Researcher: The target is the putative N-acetyltransferase YjaB from Rhodobacterales, possibly a single domain of it: MSPSPARLRHVPQLAAILWSFTRDTPWLPQVRSRRTDLGLLTKVVRRGWVRLIRDGRGPAGFIARDGARVHAIYVHPRARGKGLGRLLLDDAKSCADRLELYVVQANKPARQFYAAQGFAEVSRSSGVGNDESLPDILMVWPPHKPAPEKAMT

The starting design is a 94-residue minibinder: GGEEKEEFLKDREGVENYSLKEVEEFLQRAMRVALEYSGSLKEAWEFFEEQVKFMSRKLRKIKDKEKRKKALDLVTDAEIAFMFYLDLLAQNQQ

A model of the two together, with the target as the first chain:
Amino acid sequence: MSPSPARLRHVPQLAAILWSFTRDTPWLPQVRSRRTDLGLLTKVVRRGWVRLIRDGRGPAGFIARDGARVHAIYVHPRARGKGLGRLLLDDAKSCADRLELYVVQANKPARQFYAAQGFAEVSRSSGVGNDESLPDILMVWPPHKPAPEKAMT
Amino acid sequence: GGEEKEEFLKDREGVENYSLKEVEEFLQRAMRVALEYSGSLKEAWEFFEEQVKFMSRKLRKIKDKEKRKKALDLVTDAEIAFMFYLDLLAQNQQ
């Protein structure tokens, strides 16, 4: 099980993985169609941002990364608990000198997972909204590599 | 809340031409306003997508093919980033 570049033919399978996590968000299909999701995933794959990992039943997880910024890591629920998230991150570490990502502050399992993978929190916000938004945490790997001071977004 | 969104919408009406840097600044501010000043993730998505449509309409009128492509790619990149970020937040409500 080693990650490999995603190809355009995989876009439907990447979408199925994404949708396995968004199906519990009933408003989302009302404002963002499956066609829009397929189109955006096609563009992500064309940019070369996507690497996928397979299990015995085919594509089971993917990472979307632009340079240092990891936009998403998804592992299909059927493949949870098998270390695929770690393998996707190990692959990303082999391709980049620094990684950064957001984790929701309330998501303790995700925070613990990334800490175990050598990420450290470098900032917390009150969320991107006031009291009505979930706060997020910016995490970076490796933990003591300085971020560019003027290039932060 | 709604005051910051109204200020953003007023400010965008005052800009006639966008440089590539100004497109990036517009998209970053639109994301921040959408997430900080919406009452729900649904509202945040709807607000940001309206800004994507607004900016895309302006940028499609650019005659220089290279500048137009670069500017529209910035919009697409922001929409991709926002999709993944918002989906991360949404799945954590379960």

How does it sit on the target?

Modeller: All structures and binding effects here are computed predictions, not measurements. Most contacts come from the binder's fourth helix. Its I80 rests on target V44 and W49, M83 on R32 and L40, and F84 on L41, A64, H71, A72 and Y74. Binder D73 and D77 form salt bridges with target R47, and D87 with target R32. From the third helix, binder L41, K42 and W45 meet the target loop carrying W27, V31 and R32.

Researcher: With this as the parent sequence, does binding go down after the replacement I80->K?

Modeller: Yes, predicted binding falls sharply. Binder I80 lies against the nonpolar side chains of target V44 and W49, whereas K80 keeps no consistent contact and the binder adopts a different pose. A charged amine is probably a poor match for that greasy patch.

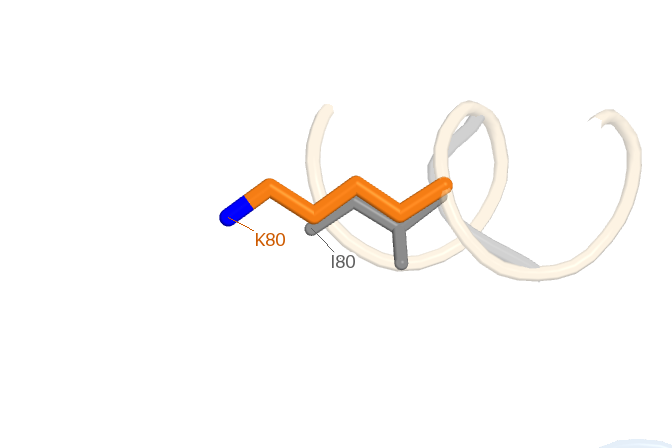
I80->K with the old binder laid onto the new pose, the old side chain gray and the new one orange; target residues, blue in these close-ups, are too distant to be drawn here. Each close-up shows one of several predicted models, with close polar atoms joined by dashes; the text follows the consensus of the predictions, so the two can differ.

Researcher: Does the E79->V + I80->N design bind more tightly than the parent sequence?

Modeller: No, it is predicted to bind far less tightly. In the parent, binder E79 leans on target L40, beside I80 on V44 and W49. The new design has no reliable placement. A polar amide at 80 plausibly gives up hydrophobic packing, but the two replacements come together, so neither can be singled out.

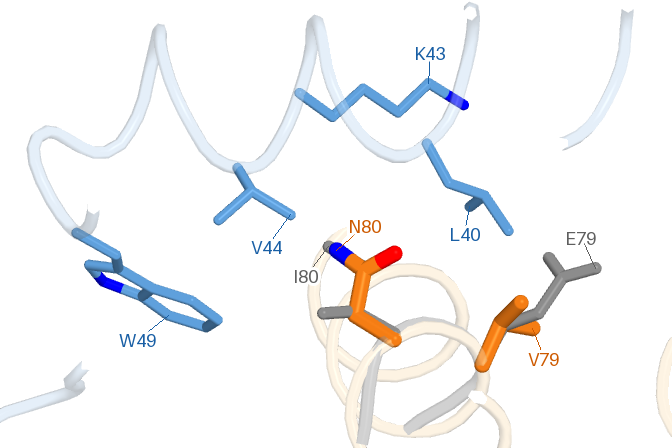
E79->V + I80->N laid onto the parent's pose, with target L40, K43, V44 and W49.

Researcher: Does binding survive F84->Y intact?

Modeller: No, it weakens greatly in the prediction, and no convincing pose emerges. Binder F84 nestles against target strand residues A64, H71, A72 and Y74. Tyrosine adds only a hydroxyl, which suggests that this site lacks either the room or a hydrogen-bond partner for it.

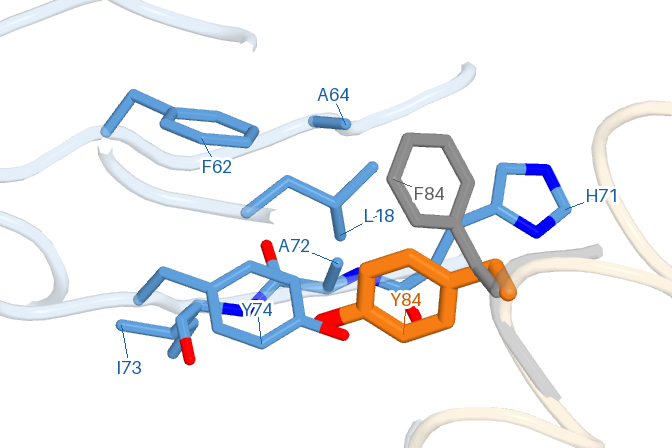
F84->Y laid onto the parent's pose, with target L18, F62, A64, H71, A72, I73 and Y74.

Researcher: What is your best estimate: does I80->F strengthen, weaken or preserve binding?

Modeller: It weakens it severely, by this estimate. The isoleucine's fit on target V44 and W49 gives way to a complex that cannot be modelled with confidence. Phenylalanine is hydrophobic too, so I infer that shape matters as well: a broad, rigid ring may not fit where a compact branched chain does.

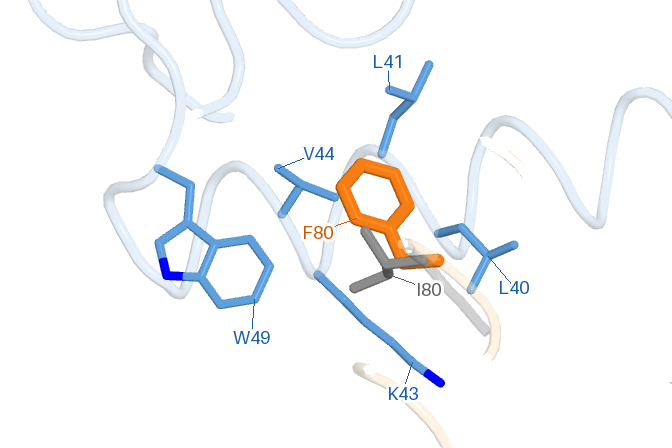
I80->F laid onto the parent's pose, with target L40, L41, K43, V44 and W49.

Researcher: Explain what D87->Q + L88->M does to binding.

Modeller: It enhances predicted binding. Binder D87 touches target T22 and pairs with R32; Q87 instead touches L18 and holds R32 by a hydrogen bond. Binder L88 meets target Y102, while M88 extends along that strand to V103 and V104. Binder M83 also gains a backbone hydrogen bond with target R32. Methionine's longer, flexible chain may cover the strand better, though this design cannot apportion the credit. Both replacements enter the parent sequence.

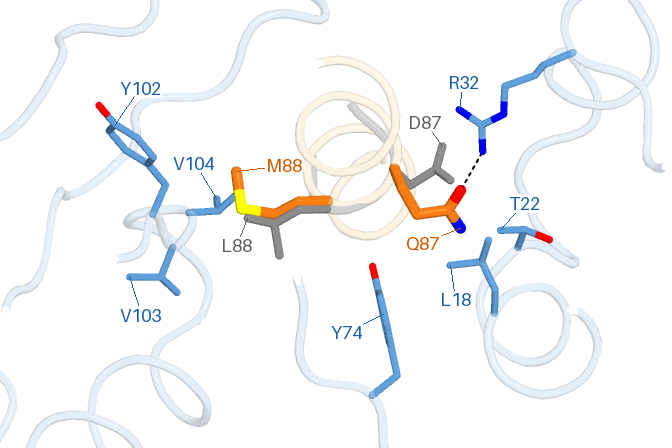
D87->Q + L88->M, with target L18, T22, R32, Y74, Y102, V103 and V104.

Researcher: Is S40->P harmful or helpful to the complex?

Modeller: Neither; it is roughly neutral in the model. Binder S40 sits in a loop and only grazes target N130 and E132, and proline makes no lasting contact. Binder E36 also leaves target V128, and binder Q93 loses a hydrogen bond to the backbone of target E132. These peripheral contacts appear to matter little. The parent keeps S40.

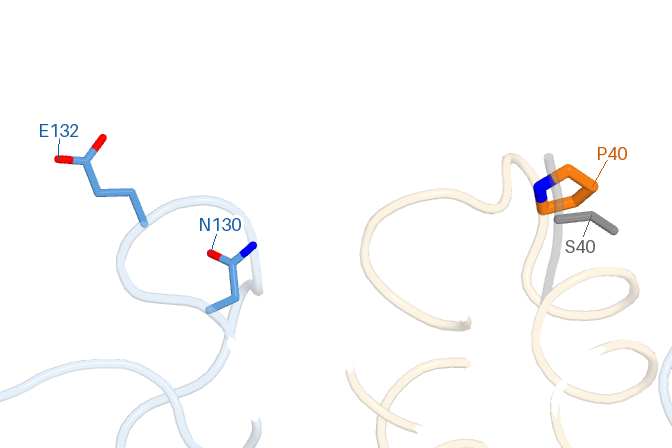
S40->P, with target N130 and E132.

Researcher: After W45->D, does binding go down?

Modeller: Yes, it is predicted to go down. Binder W45, on the third helix, spreads its indole over target V31, R32 and L40. Aspartate reaches only V31, and neighboring binder E46 loses its own contact with that valine. A short, charged side chain probably cannot replace the ring's broad packing surface.

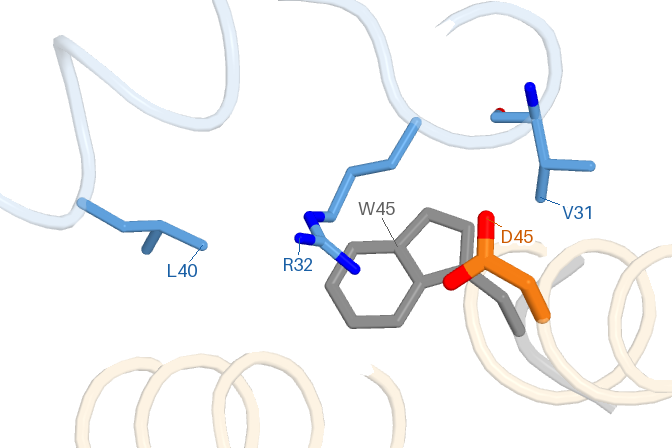
W45->D, with target V31, R32 and L40.

Researcher: Does the F84->R design bind more tightly than the parent sequence?

Modeller: No, far less tightly, according to the prediction. In the current parent, the binder's ring contacts target F62, A64, H71, A72 and Y74; with arginine, no dependable pose is found. Burying a positive charge among these largely nonpolar residues is likely to be costly.

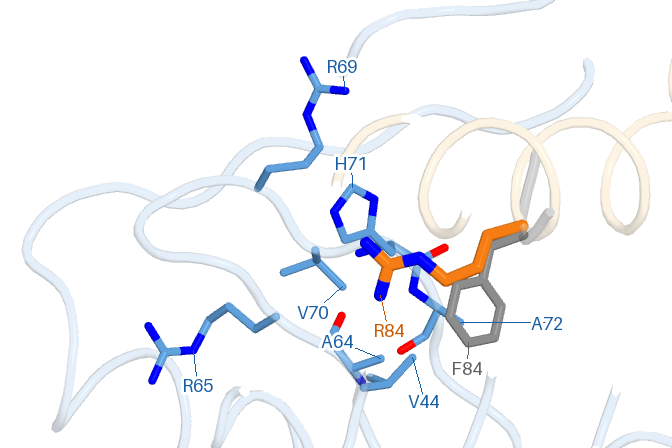
F84->R laid onto the parent's pose, with target V44, A64, R65, R69, V70, H71 and A72.

Researcher: Does binding survive K42->R intact?

Modeller: Yes, predicted binding is about the same. At this third-helix position, both long, basic side chains lie along target W27 and V31. Arginine adds a hydrogen bond to target Q30, but with no clear benefit, perhaps because water competes for it. K42 stays.

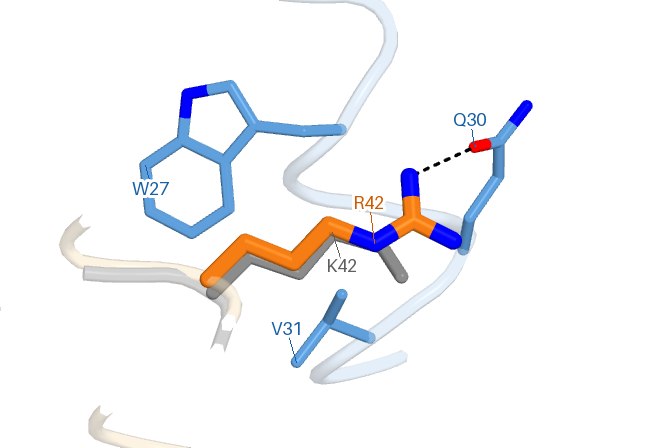
K42->R, with target W27, Q30 and V31.

Researcher: Would you estimate that Q91->Y strengthens, weakens or preserves binding?

Modeller: It preserves it, by this estimate. Binder Q91, near the end of the fourth helix, touches target F21 and Y74 and hydrogen-bonds to the latter. Tyrosine retains only F21, and binder A90 loses contact with target T25. Aromatic packing may offset those losses, or they may simply be minor. The parent retains Q91.

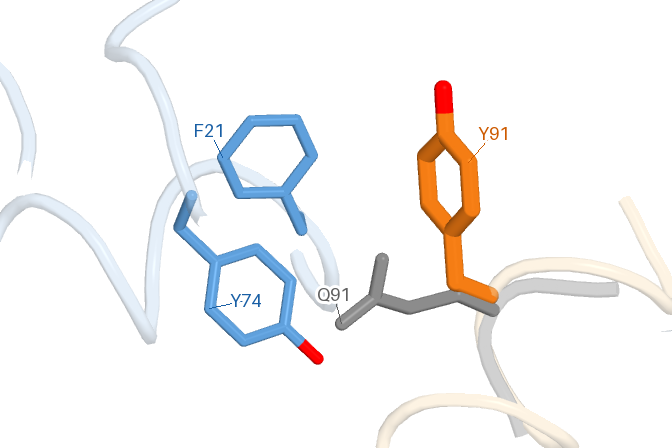
Q91->Y, with target F21 and Y74.

Researcher: Explain what F84->A does to binding.

Modeller: It badly impairs predicted binding, leaving the binder's placement uncertain. A methyl group presumably cannot fill the space that binder F84 occupies among target F62, A64, H71, A72 and Y74. Taken with tyrosine and arginine, this suggests that the site needs both the ring's bulk and its nonpolar character.

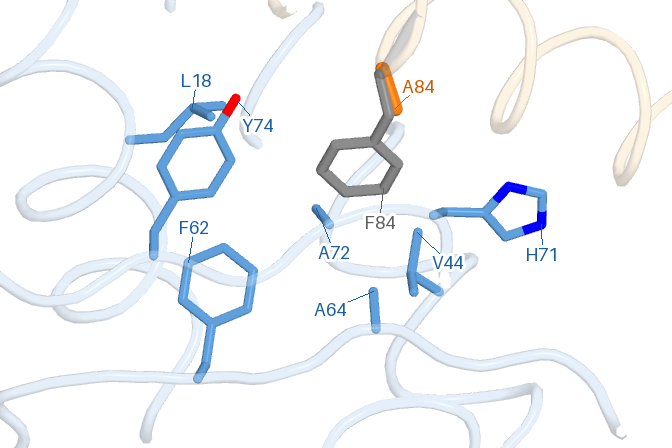
F84->A laid onto the parent's pose, with target L18, V44, F62, A64, H71, A72 and Y74.

Researcher: Is M83->I harmful or helpful?

Modeller: Very harmful, as modelled. Binder M83 lies against target R32 and L40 and has a backbone hydrogen bond with R32. Isoleucine touches L28 and R32, losing both L40 and that bond. Binder E79 also leaves target L40, and binder Q87 leaves target L18. Binder D77 moves away from the like-charged target D66, but that evidently does not compensate. The shorter, branched side chain may disturb how the whole helix seats.

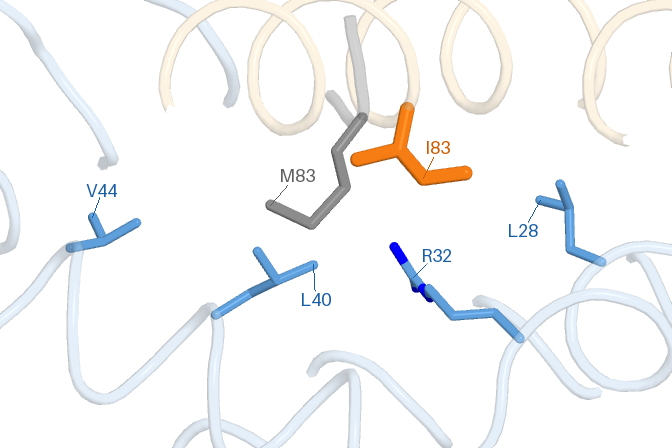
M83->I, with target L28, R32, L40 and V44.

Researcher: After D73->W + E79->W, does binding go down?

Modeller: Yes, steeply in the prediction, and no trustworthy pose remains. In the parent, binder D73 holds target R47 through a salt bridge and a backbone hydrogen bond, while binder E79 rests on target L40. The tryptophans remove negative charge near target R47 and K43 and add considerable bulk. Either effect, at either position, could be responsible.

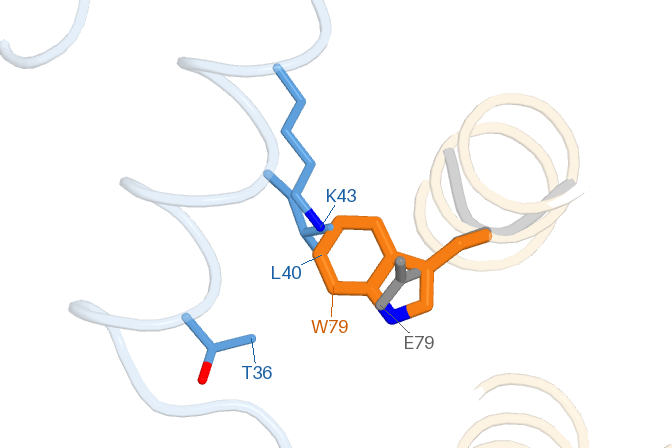
E79->W laid onto the parent's pose, with target T36, L40 and K43.

Researcher: Does the D77->K design bind more tightly than the parent sequence?

Modeller: Yes, it is predicted to bind more tightly. Binder D77 touches target W49 and forms a salt bridge with R47, but also sits near the negative target D66. Lysine packs against R47 and W49, trading repulsion from D66 for proximity to the positive R47. Binder E46 loses target V31, and binder T76 loses target K43. The contacts alone do not settle why this trade pays, though relief near D66 is plausible. K77 joins the parent sequence.

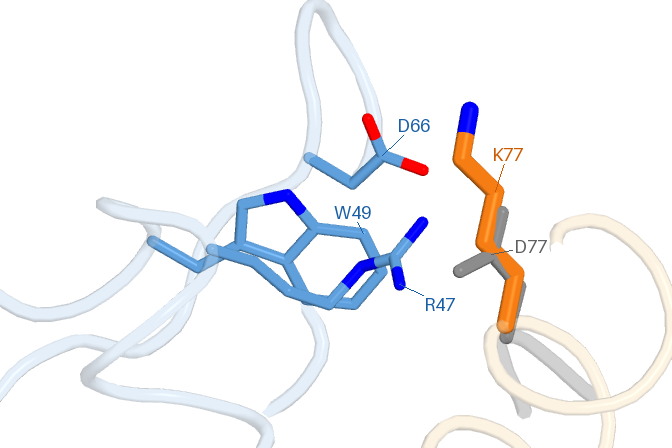
D77->K, with target R47, W49 and D66.

Researcher: Does binding survive Q87->D intact?

Modeller: Yes, and it improves in the prediction. Binder Q87 touches target L18 and hydrogen-bonds to R32; aspartate restores the original contact with T22 and the salt bridge with R32. A charged partner seems to suit that arginine better than a neutral amide. This hints that M88 drove the earlier paired gain, although L88->M is never assessed alone. D87 is carried forward.

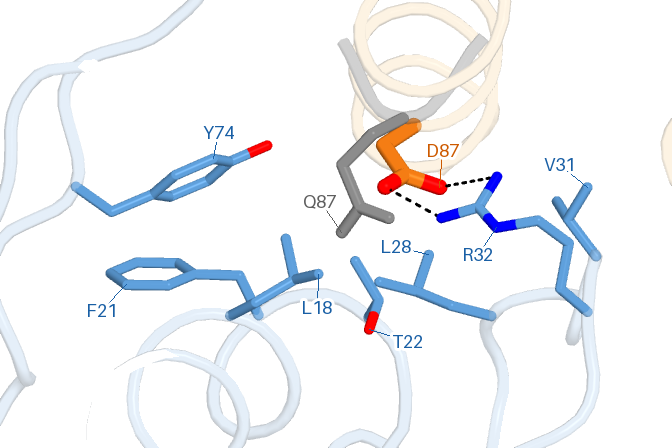
Q87->D, with target L18, F21, T22, L28, V31, R32 and Y74.

Researcher: Which design is best overall?

Modeller: The one just described, which amounts to D77->K + L88->M on the starting design: GGEEKEEFLKDREGVENYSLKEVEEFLQRAMRVALEYSGSLKEAWEFFEEQVKFMSRKLRKIKDKEKRKKALDLVTKAEIAFMFYLDMLAQNQQ

It is predicted to bind far better than the start, with a confidently modelled interface. Here binder K77 forms a salt bridge with target D66, supporting the charge explanation, and binder M88 rests on target V103 and V104.

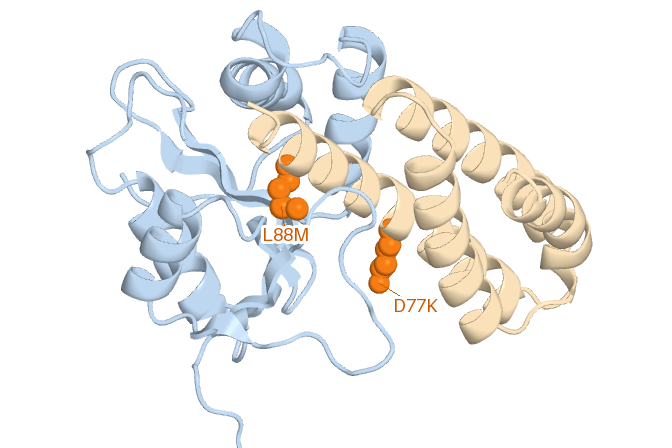
The whole final complex, with the target pale blue, the binder pale orange and the side chains that differ from the start as orange spheres.

Researcher: So what does this target want from a binder?

Modeller: The predictions favor a helix with a closely fitted nonpolar core: compact isoleucine at 80 for target V44 and W49, flexible methionine at 83 for R32 and L40, and phenylalanine at 84 for A64, H71 and A72. Tryptophan at 45 supports it from the neighboring helix, and methionine at 88 probably helps along V103 and V104. Around that core, they favor lysine at 77 near target D66 and aspartate at 87 for R32, while the best design also keeps the acids at 73 and 79, paired with target R47 and K43. Binder positions 40, 42 and 91 tolerate the replacements tried. The models argue against adding charge or polarity to the core, shrinking W45 or F84, and assuming that one hydrophobic side chain can stand in for another at 80 or 83.